The target is bacterial 4a-hydroxytetrahydrobiopterin dehydratase.

Target sequence: MNEKQFSYFLENDWEVQGNEKQASKIFEFKNFKRAFSWMTSLAFEAENQNHHPEWKNIYNKVEVTLTTHDIGMLSEKDVRLATVMDTEFEKHNY

Starting minibinder sequence: GLSRNEKLREQMAEVMKKMMAVQDKFYAEEAEVRKENPDPSEAWKIIMKLFLKAAAKLMPLADKYDALEAQLN

Predicted structure:
Amino acid sequence: MNEKQFSYFLENDWEVQGNEKQASKIFEFKNFKRAFSWMTSLAFEAENQNHHPEWKNIYNKVEVTLTTHDIGMLSEKDVRLATVMDTEFEKHNY
Amino acid sequence: GLSRNEKLREQMAEVMKKMMAVQDKFYAEEAEVRKENPDPSEAWKIIMKLFLKAAAKLMPLADKYDALEAQLN
Repeated sequence: MNEKQFSYFLENDWEVQGNEKQASKIFEFKNFKRAFSWMTSLAFEAENQNHHPEWKNIYNKVEVTLTTHDIGMLSEKDVRLATVMDTEFEKHNY
Repeated sequence: GLSRNEKLREQMAEVMKKMMAVQDKFYAEEAEVRKENPDPSEAWKIIMKLFLKAAAKLMPLADKYDALEAQLN
């Protein structure tokens, strides 16, 4: 992971863990419907990118972990998906 | 007797308990899928189908919770 990719995670409140192995973030929504709406949009995007998150929905929260399994660490694929997650969060949680 | 808001919050707690039960069942199913499917991409596909089934049960409960919350003073 290069410095620009690492900076993206830090600037957008993602926690980078395990010596660049994964990045995590908790998204908190107004209610379950907003969390579900966002998850639905992200499920379509994950299929479009052929890159899928590990996530856990707990009512109005979604705990996300991103990694690139075939290399066992973060890659540009994780930054690309994280960017959409952050952008779509603003659209679904007002 | 309970105040109006206390009665609403008691009803909200009952709805939340039902939502918790739906989610607990989903997480038990997810754990089993991950044990049976060590490939994360294959597990994800199955888990998302299960999540959508759980979400269909959660939606009417979430609607009720939100409607009760909107009645609080």

Every structure and binding outcome described here is computed, and none is measured by experiment.

## Mutant 1: A55G

A55G removes a methyl group in the binder's second helix that rests against target F36. The mutant ranks higher than the starting design, and the mutation is carried forward.

G55 only grazes F36, and contacts shift elsewhere. Binder M19 gains packing against target F32, while binder S41 and W44 gain hydrogen bonds to target N50 and the A43 backbone, respectively. Binder Q23 loses its hydrogen bond to the target Y59 backbone, and binder P40 and L52 lose their packing against target H69 and F36. The smaller residue may let the helices settle more favorably.

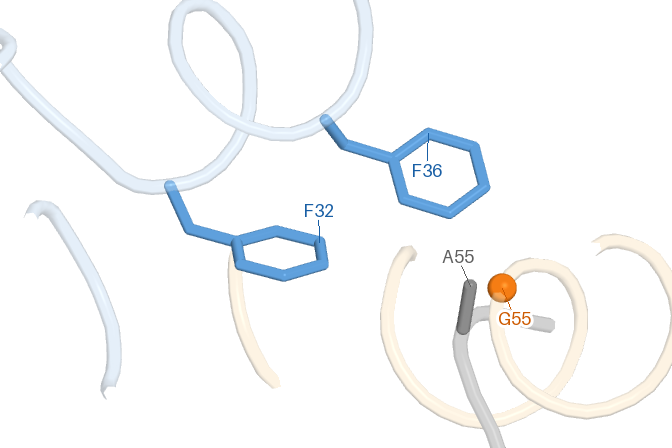
Binder mutation A55G, with the old side chain in gray, the new residue in orange, and target F32 and F36 in blue. Dashes in these pictures mark polar contacts in a single prediction; a bond that most other predictions lack is treated as absent in the text.

## Mutant 2: M19V+Q23L

Both mutations lie in the binder's first helix, where M19 contacts target F32 and Y59, and Q23 hydrogen-bonds to the side chain and backbone of target N57. Predicted binding is far weaker than for the best design so far.

No reliable binding pose emerges. Leucine cannot make glutamine's hydrogen bonds and valine lacks methionine's reach, so either mutation could be responsible.

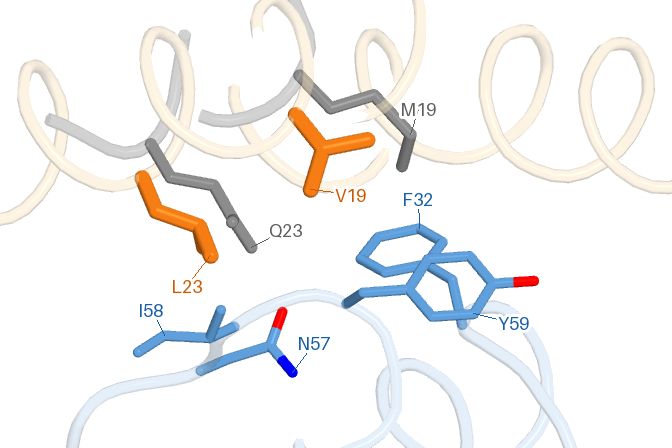
M19V+Q23L laid onto the earlier design's pose, with target F32, N57, I58 and Y59.

## Mutant 3: Y27N+F51L

Binder Y27, in the first helix, lies against target K56 and hydrogen-bonds to the N57 backbone. Binder F51, in the second, contacts the target's helical residues F36, M39 and T40. With both replaced, the design ranks lower.

N27 hardly reaches the target strand, and L51 keeps F36 and M39 but not T40. Among other shifts, binder Q23 loses its hydrogen bond to the target N57 backbone, while binder R34 gains one to the target P53 backbone. Either shortened side chain may contribute to the decline.

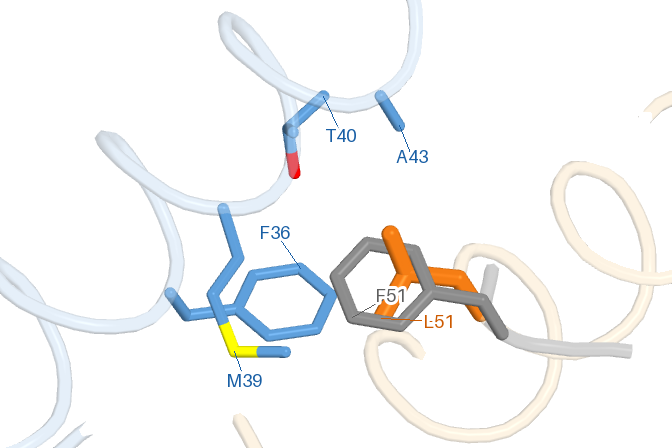
F51L with target F36, M39, T40 and A43.

## Mutant 4: F51L

Here F51L alone replaces the ring that contacts target F36, M39 and T40. The mutant is a far poorer predicted binder than the best design so far.

L51 retains only F36, suggesting that a shorter, branched side chain fits this surface badly. The contacts do not explain why the drop is milder when Y27N is also present.

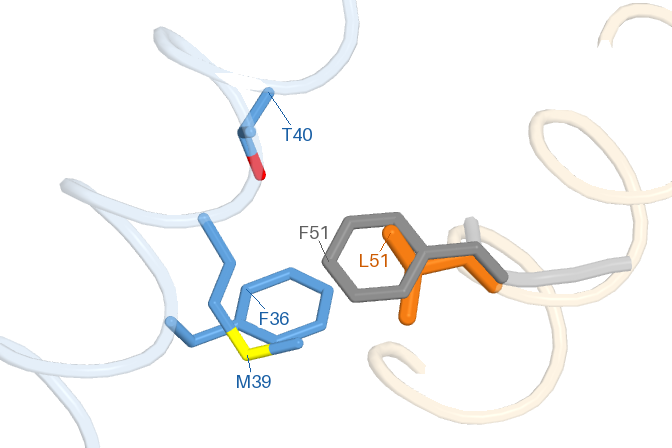
F51L with target F36, M39 and T40.

## Mutant 5: S41Y

S41Y replaces a serine near the start of the binder's second helix that hydrogen-bonds to N50 in a target loop. This mutant ranks worse.

Y41 lies against target N50 and H52 without the hydrogen bond. Binder M19 and D66 also lose their interactions with target Y59, as does binder K45 with target E47. The bulky ring may nudge the binder away from contacts elsewhere.

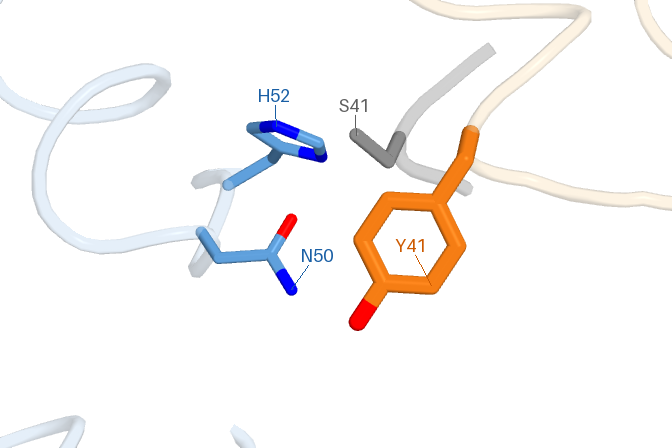
S41Y with target N50 and H52.

## Mutant 6: W44A+F51L

Binder W44, in the second helix, nestles among target A43, A46, E47, H52, P53 and W55 and hydrogen-bonds to the A43 backbone. W44A is paired with F51L, at the contact with target F36, M39 and T40. The pair ranks far lower.

The binder can no longer be placed with confidence. Removing the indole probably empties a broad pocket, but F51L alone is already very damaging, so the share due to W44A is unknown.

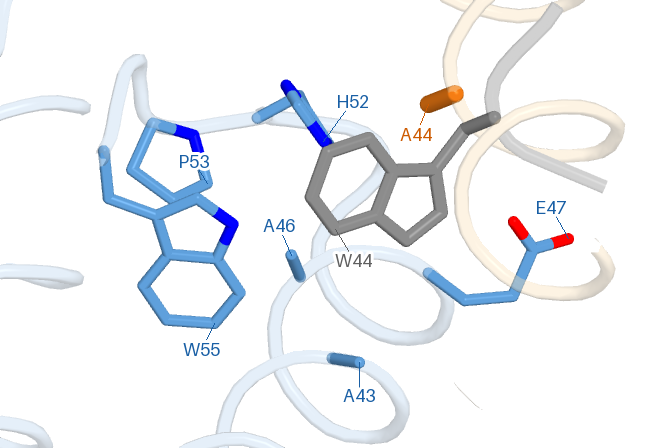
W44A with target A43, A46, E47, H52, P53 and W55.

## Mutant 7: W44D

W44D changes only the tryptophan that sits between the target helix bearing A43 and the stretch from H52 to W55. Predicted binding becomes much weaker.

The prediction yields no dependable pose. Aspartate can neither fill the indole's space nor donate its hydrogen bond, and its negative charge is likely to be unwelcome near target E47.

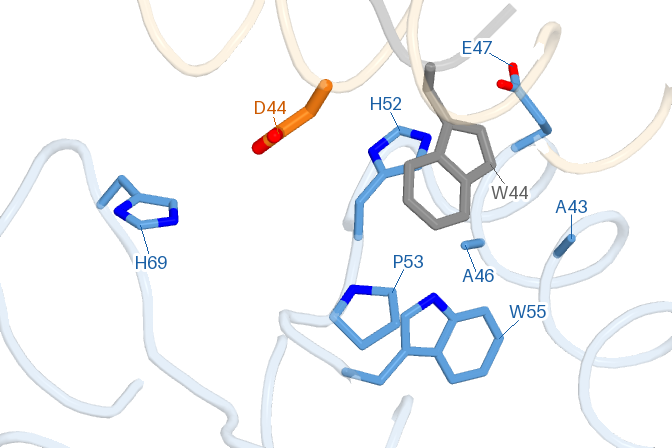
W44D with target A43, A46, E47, H52, P53, W55 and H69.

## Mutant 8: D63W

Binder D63, late in the second helix, forms a salt bridge with target K33. Replacing it with tryptophan gives a poorer predicted binder.

W63 lies along K33, but the charge pair is gone, as is the hydrogen bond from binder D66 to target Y59. Packing against this lysine appears to be worth less than pairing with its charge.

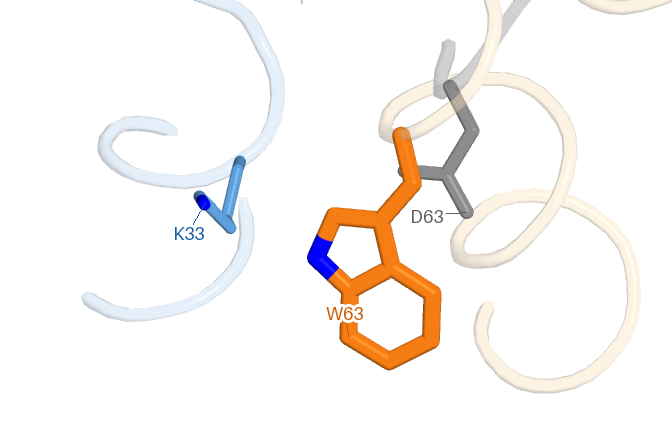
D63W with target K33.

## Mutant 9: M19Q

M19Q puts an amide in place of the first-helix methionine that touches target F32 and Y59. The result ranks lower than the best design so far.

Q19 makes little contact with either ring, and binder Y65 and D66 lose their interactions with Y59. Glutamine is about as long as methionine, so its polarity is the likelier mismatch with this aromatic patch.

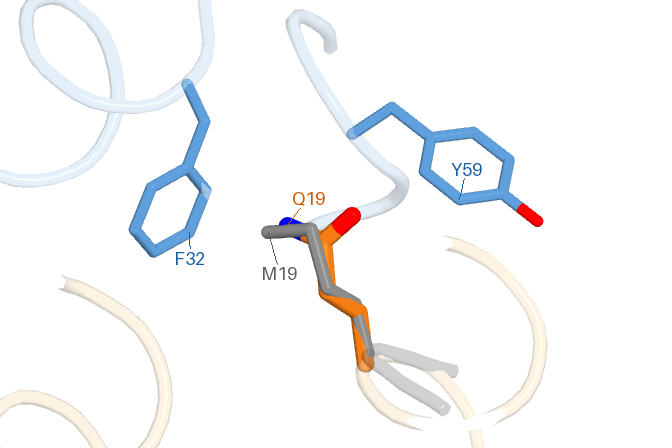
M19Q with target F32 and Y59.

## Mutant 10: M19L

M19L places a branched hydrophobic residue at the same contact with target F32 and Y59. Predicted binding is again weaker.

L19 keeps Y59 but loses F32, and binder K45 comes away from target E47. Together with M19Q, this suggests that the position needs both a nonpolar side chain and methionine's flexible reach.

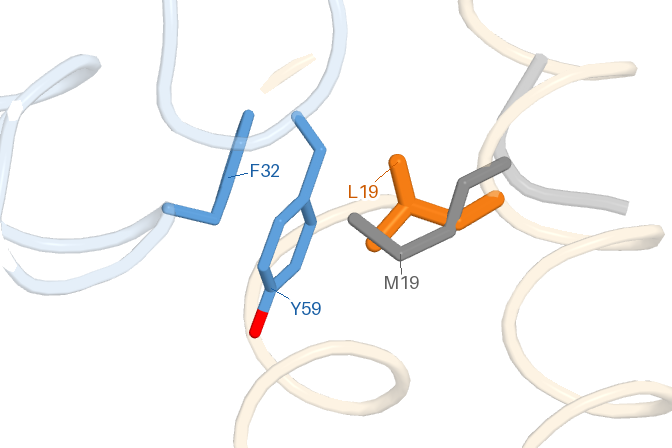
M19L with target F32 and Y59.

## Mutant 11: P40G+F51L

Binder P40 begins the second helix and only brushes target H52, while binder F51 contacts target F36, M39 and T40. The double mutant ranks far worse.

Its placement on the target is uncertain. Glycine might loosen the start of the helix, but F51L is sufficient for a large drop, so P40G cannot be judged separately.

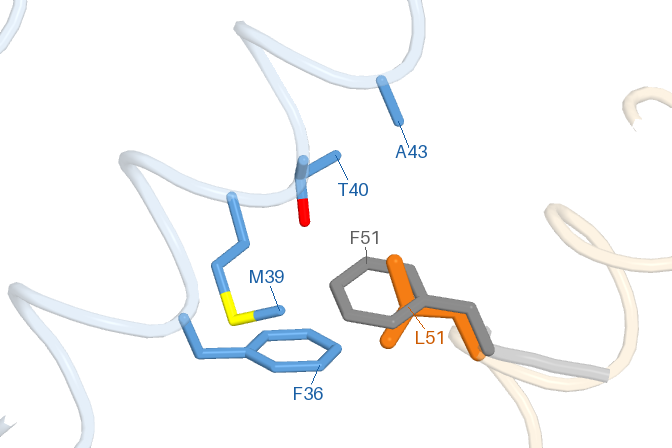
F51L with target F36, M39, T40 and A43.

## Mutant 12: W44L+L58W

This mutant moves a tryptophan along the second helix, removing it from the pocket around target A43 and P53 and adding one where binder L58 touches target F32. It is a much poorer predicted binder.

The binder adopts a different pose. L44 touches only target P53 and E54, while W58 contacts target F32, K33, F36 and S37 and hydrogen-bonds to S37. Loss of the original anchor, added bulk at position 58, or both may drive the move.

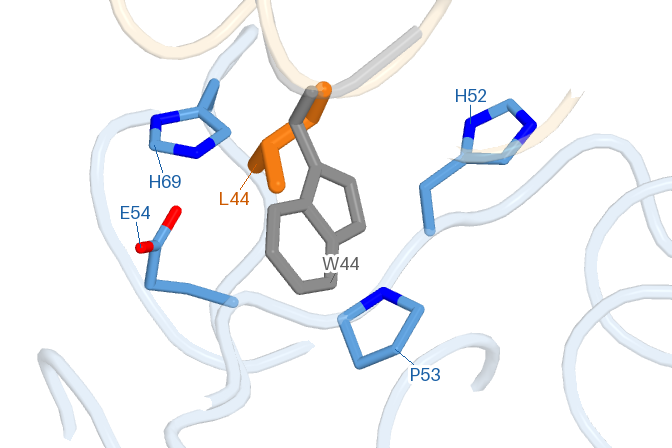
W44L with target H52, P53, E54 and H69, with the earlier binder laid onto the mutant's pose.

## Mutant 13: F51V

F51V substitutes a small, beta-branched residue for the ring facing target F36, M39 and T40. The design ranks far lower.

No convincing pose is found. Like leucine, valine is probably too short and branched to reach into this surface, and it is also less favorable in a helix.

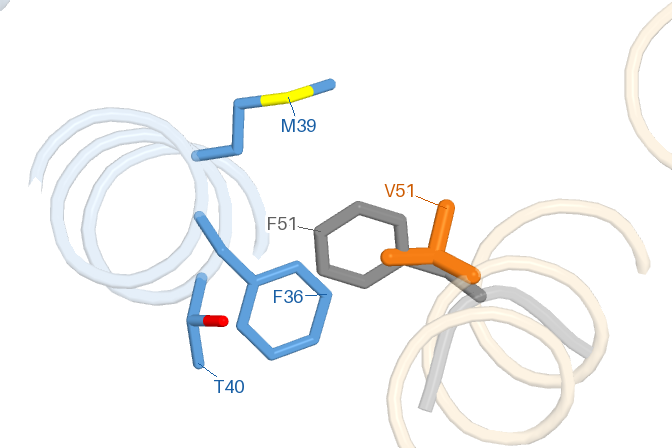
F51V with target F36, M39 and T40.

## Mutant 14: F51M

F51M substitutes a flexible, unbranched residue for the same ring facing target F36, M39 and T40. Predicted binding is stronger, and A55G+F51M becomes the best design so far.

M51 packs only against target M39. Binder L52 regains target F36 while binder M59 loses it, and the hydrogen bond from binder S41 to target N50 disappears. The contacts alone do not explain the gain. Methionine may keep the reach that leucine and valine lack while fitting more easily than a rigid ring.

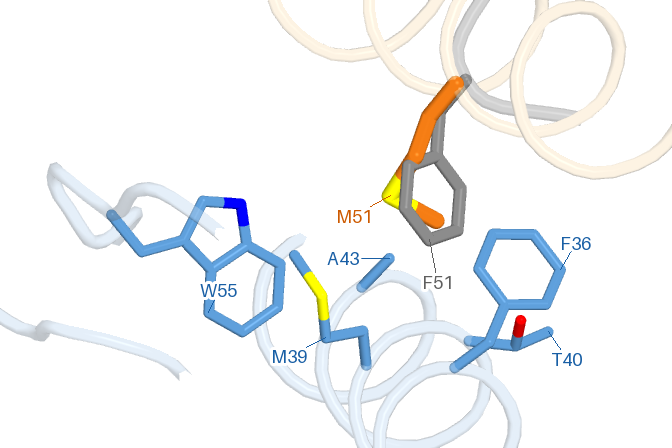
F51M with target F36, M39, T40, A43 and W55.

## Mutant 15: M59D

Binder M59, in the second helix, now rests on target F32 and K33. With aspartate in its place, the mutant ranks far worse than the best design so far.

The modelled complex has no trustworthy arrangement. Although K33 offers an opposite charge, the cost of placing a carboxylate against F32 and losing nonpolar packing probably dominates.

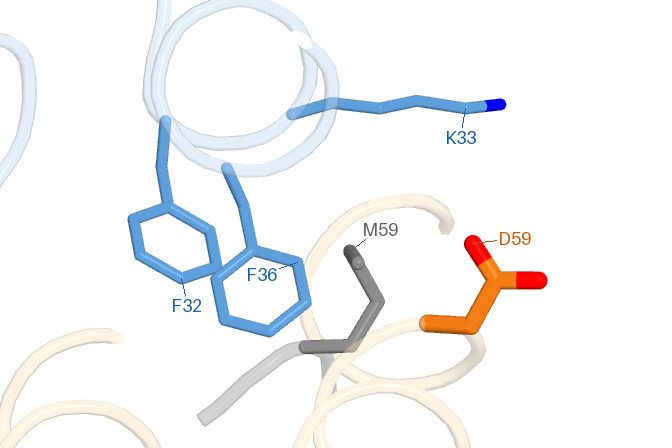
M59D with target F32, K33 and F36.

## Mutant 16: Y27F+M51L

Y27F removes the hydroxyl from the binder tyrosine that contacts target K56 and hydrogen-bonds to the N57 backbone. M51L changes the residue touching target M39. Together they make predicted binding far weaker.

The pose is again unresolved. A lost hydrogen bond may matter, but leucine at position 51 has already fared badly alone and could account for the result.

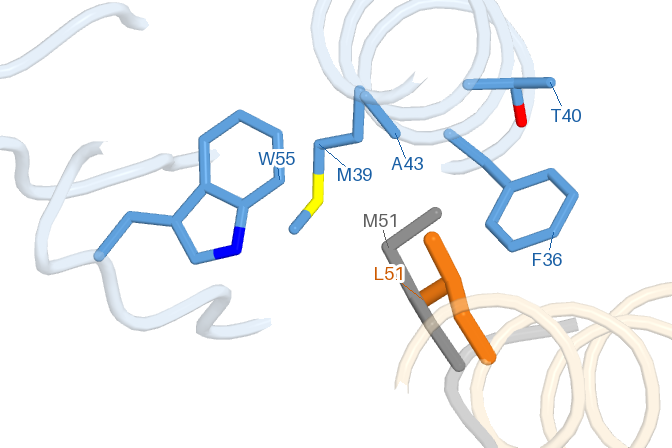
M51L with target F36, M39, T40, A43 and W55.

## Mutant 17: M59A

M59A trims the binder side chain lying on target F32 and K33 to a methyl group. The mutant ranks lower.

A59 scarcely reaches F32, and the rest of the interface holds. The decline is smaller than with aspartate, consistent with a cost for lost packing and a further cost for charge.

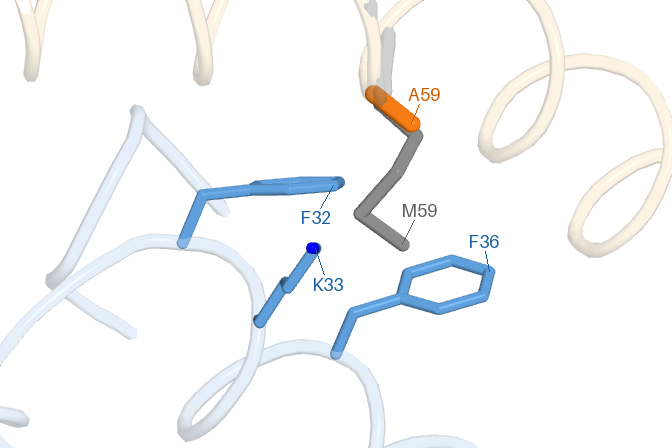
M59A with target F32, K33 and F36.

## Mutant 18: R34K+A62G

Binder R34, near the end of the first helix, makes marginal contact with target P53, and binder A62, in the second, sits against target F32. The double mutant is a better predicted binder, and both mutations are kept.

K34 forms a salt bridge with target E54, while G62 only skims target F32 and Y59. Binder M59 regains target F36, and binder D66 adds packing and a hydrogen bond with target N31. The charge pair, a closer approach allowed by glycine, or both could explain the gain, since neither mutation is tested alone.

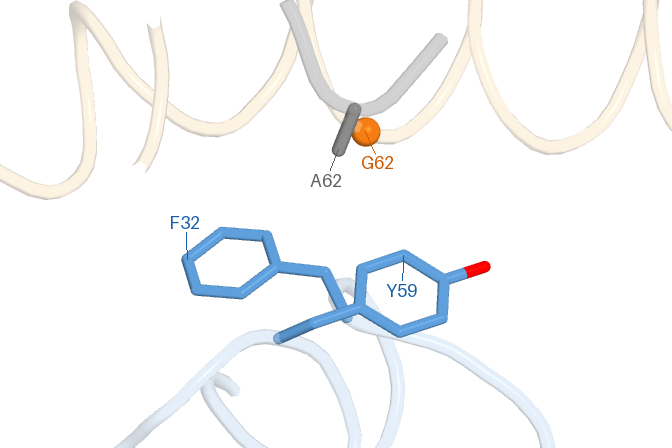
A62G with target F32 and Y59.

## The final design

The best design overall carries R34K+F51M+A55G+A62G. It ranks far higher than the starting design, and its interface is predicted with confidence.

Final sequence: GLSRNEKLREQMAEVMKKMMAVQDKFYAEEAEVKKENPDPSEAWKIIMKLMLKAGAKLMPLGDKYDALEAQLN

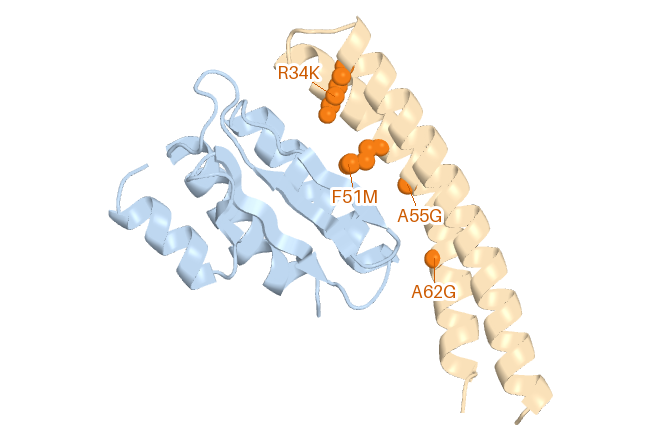
The final complex, with the target in pale blue, the binder in pale orange, and R34K, F51M, A55G and A62G as orange spheres.

## What the target wants from a binder

The predictions favor a largely hydrophobic face on the binder's second helix. Tryptophan at position 44 fills the pocket between target A43 and P53 and hydrogen-bonds to the target backbone. Position 51, against target M39, does best with methionine, followed by phenylalanine. Methionines at binder positions 19 and 59 cover the target's aromatic patch of F32, F36 and Y59, supported by binder M16, L52, L58 and Y65. Glycine is preferred to alanine at position 55 and is compatible with position 62.

Polar contacts border this core. Binder D63 pairs with target K33, binder K34 pairs with target E54, and binder D66 hydrogen-bonds to target N31 and Y59. Binder Q23 and Y27 hold the target strand at N57. Of these polar residues, only D63 is tested on its own.

The predictions argue against leucine or valine at binder position 51, removal of the tryptophan at 44, and shorter or polar replacements for the methionines at 19 and 59. They also disfavor trading the small polar residues at 41 and 63 for bulky aromatic rings.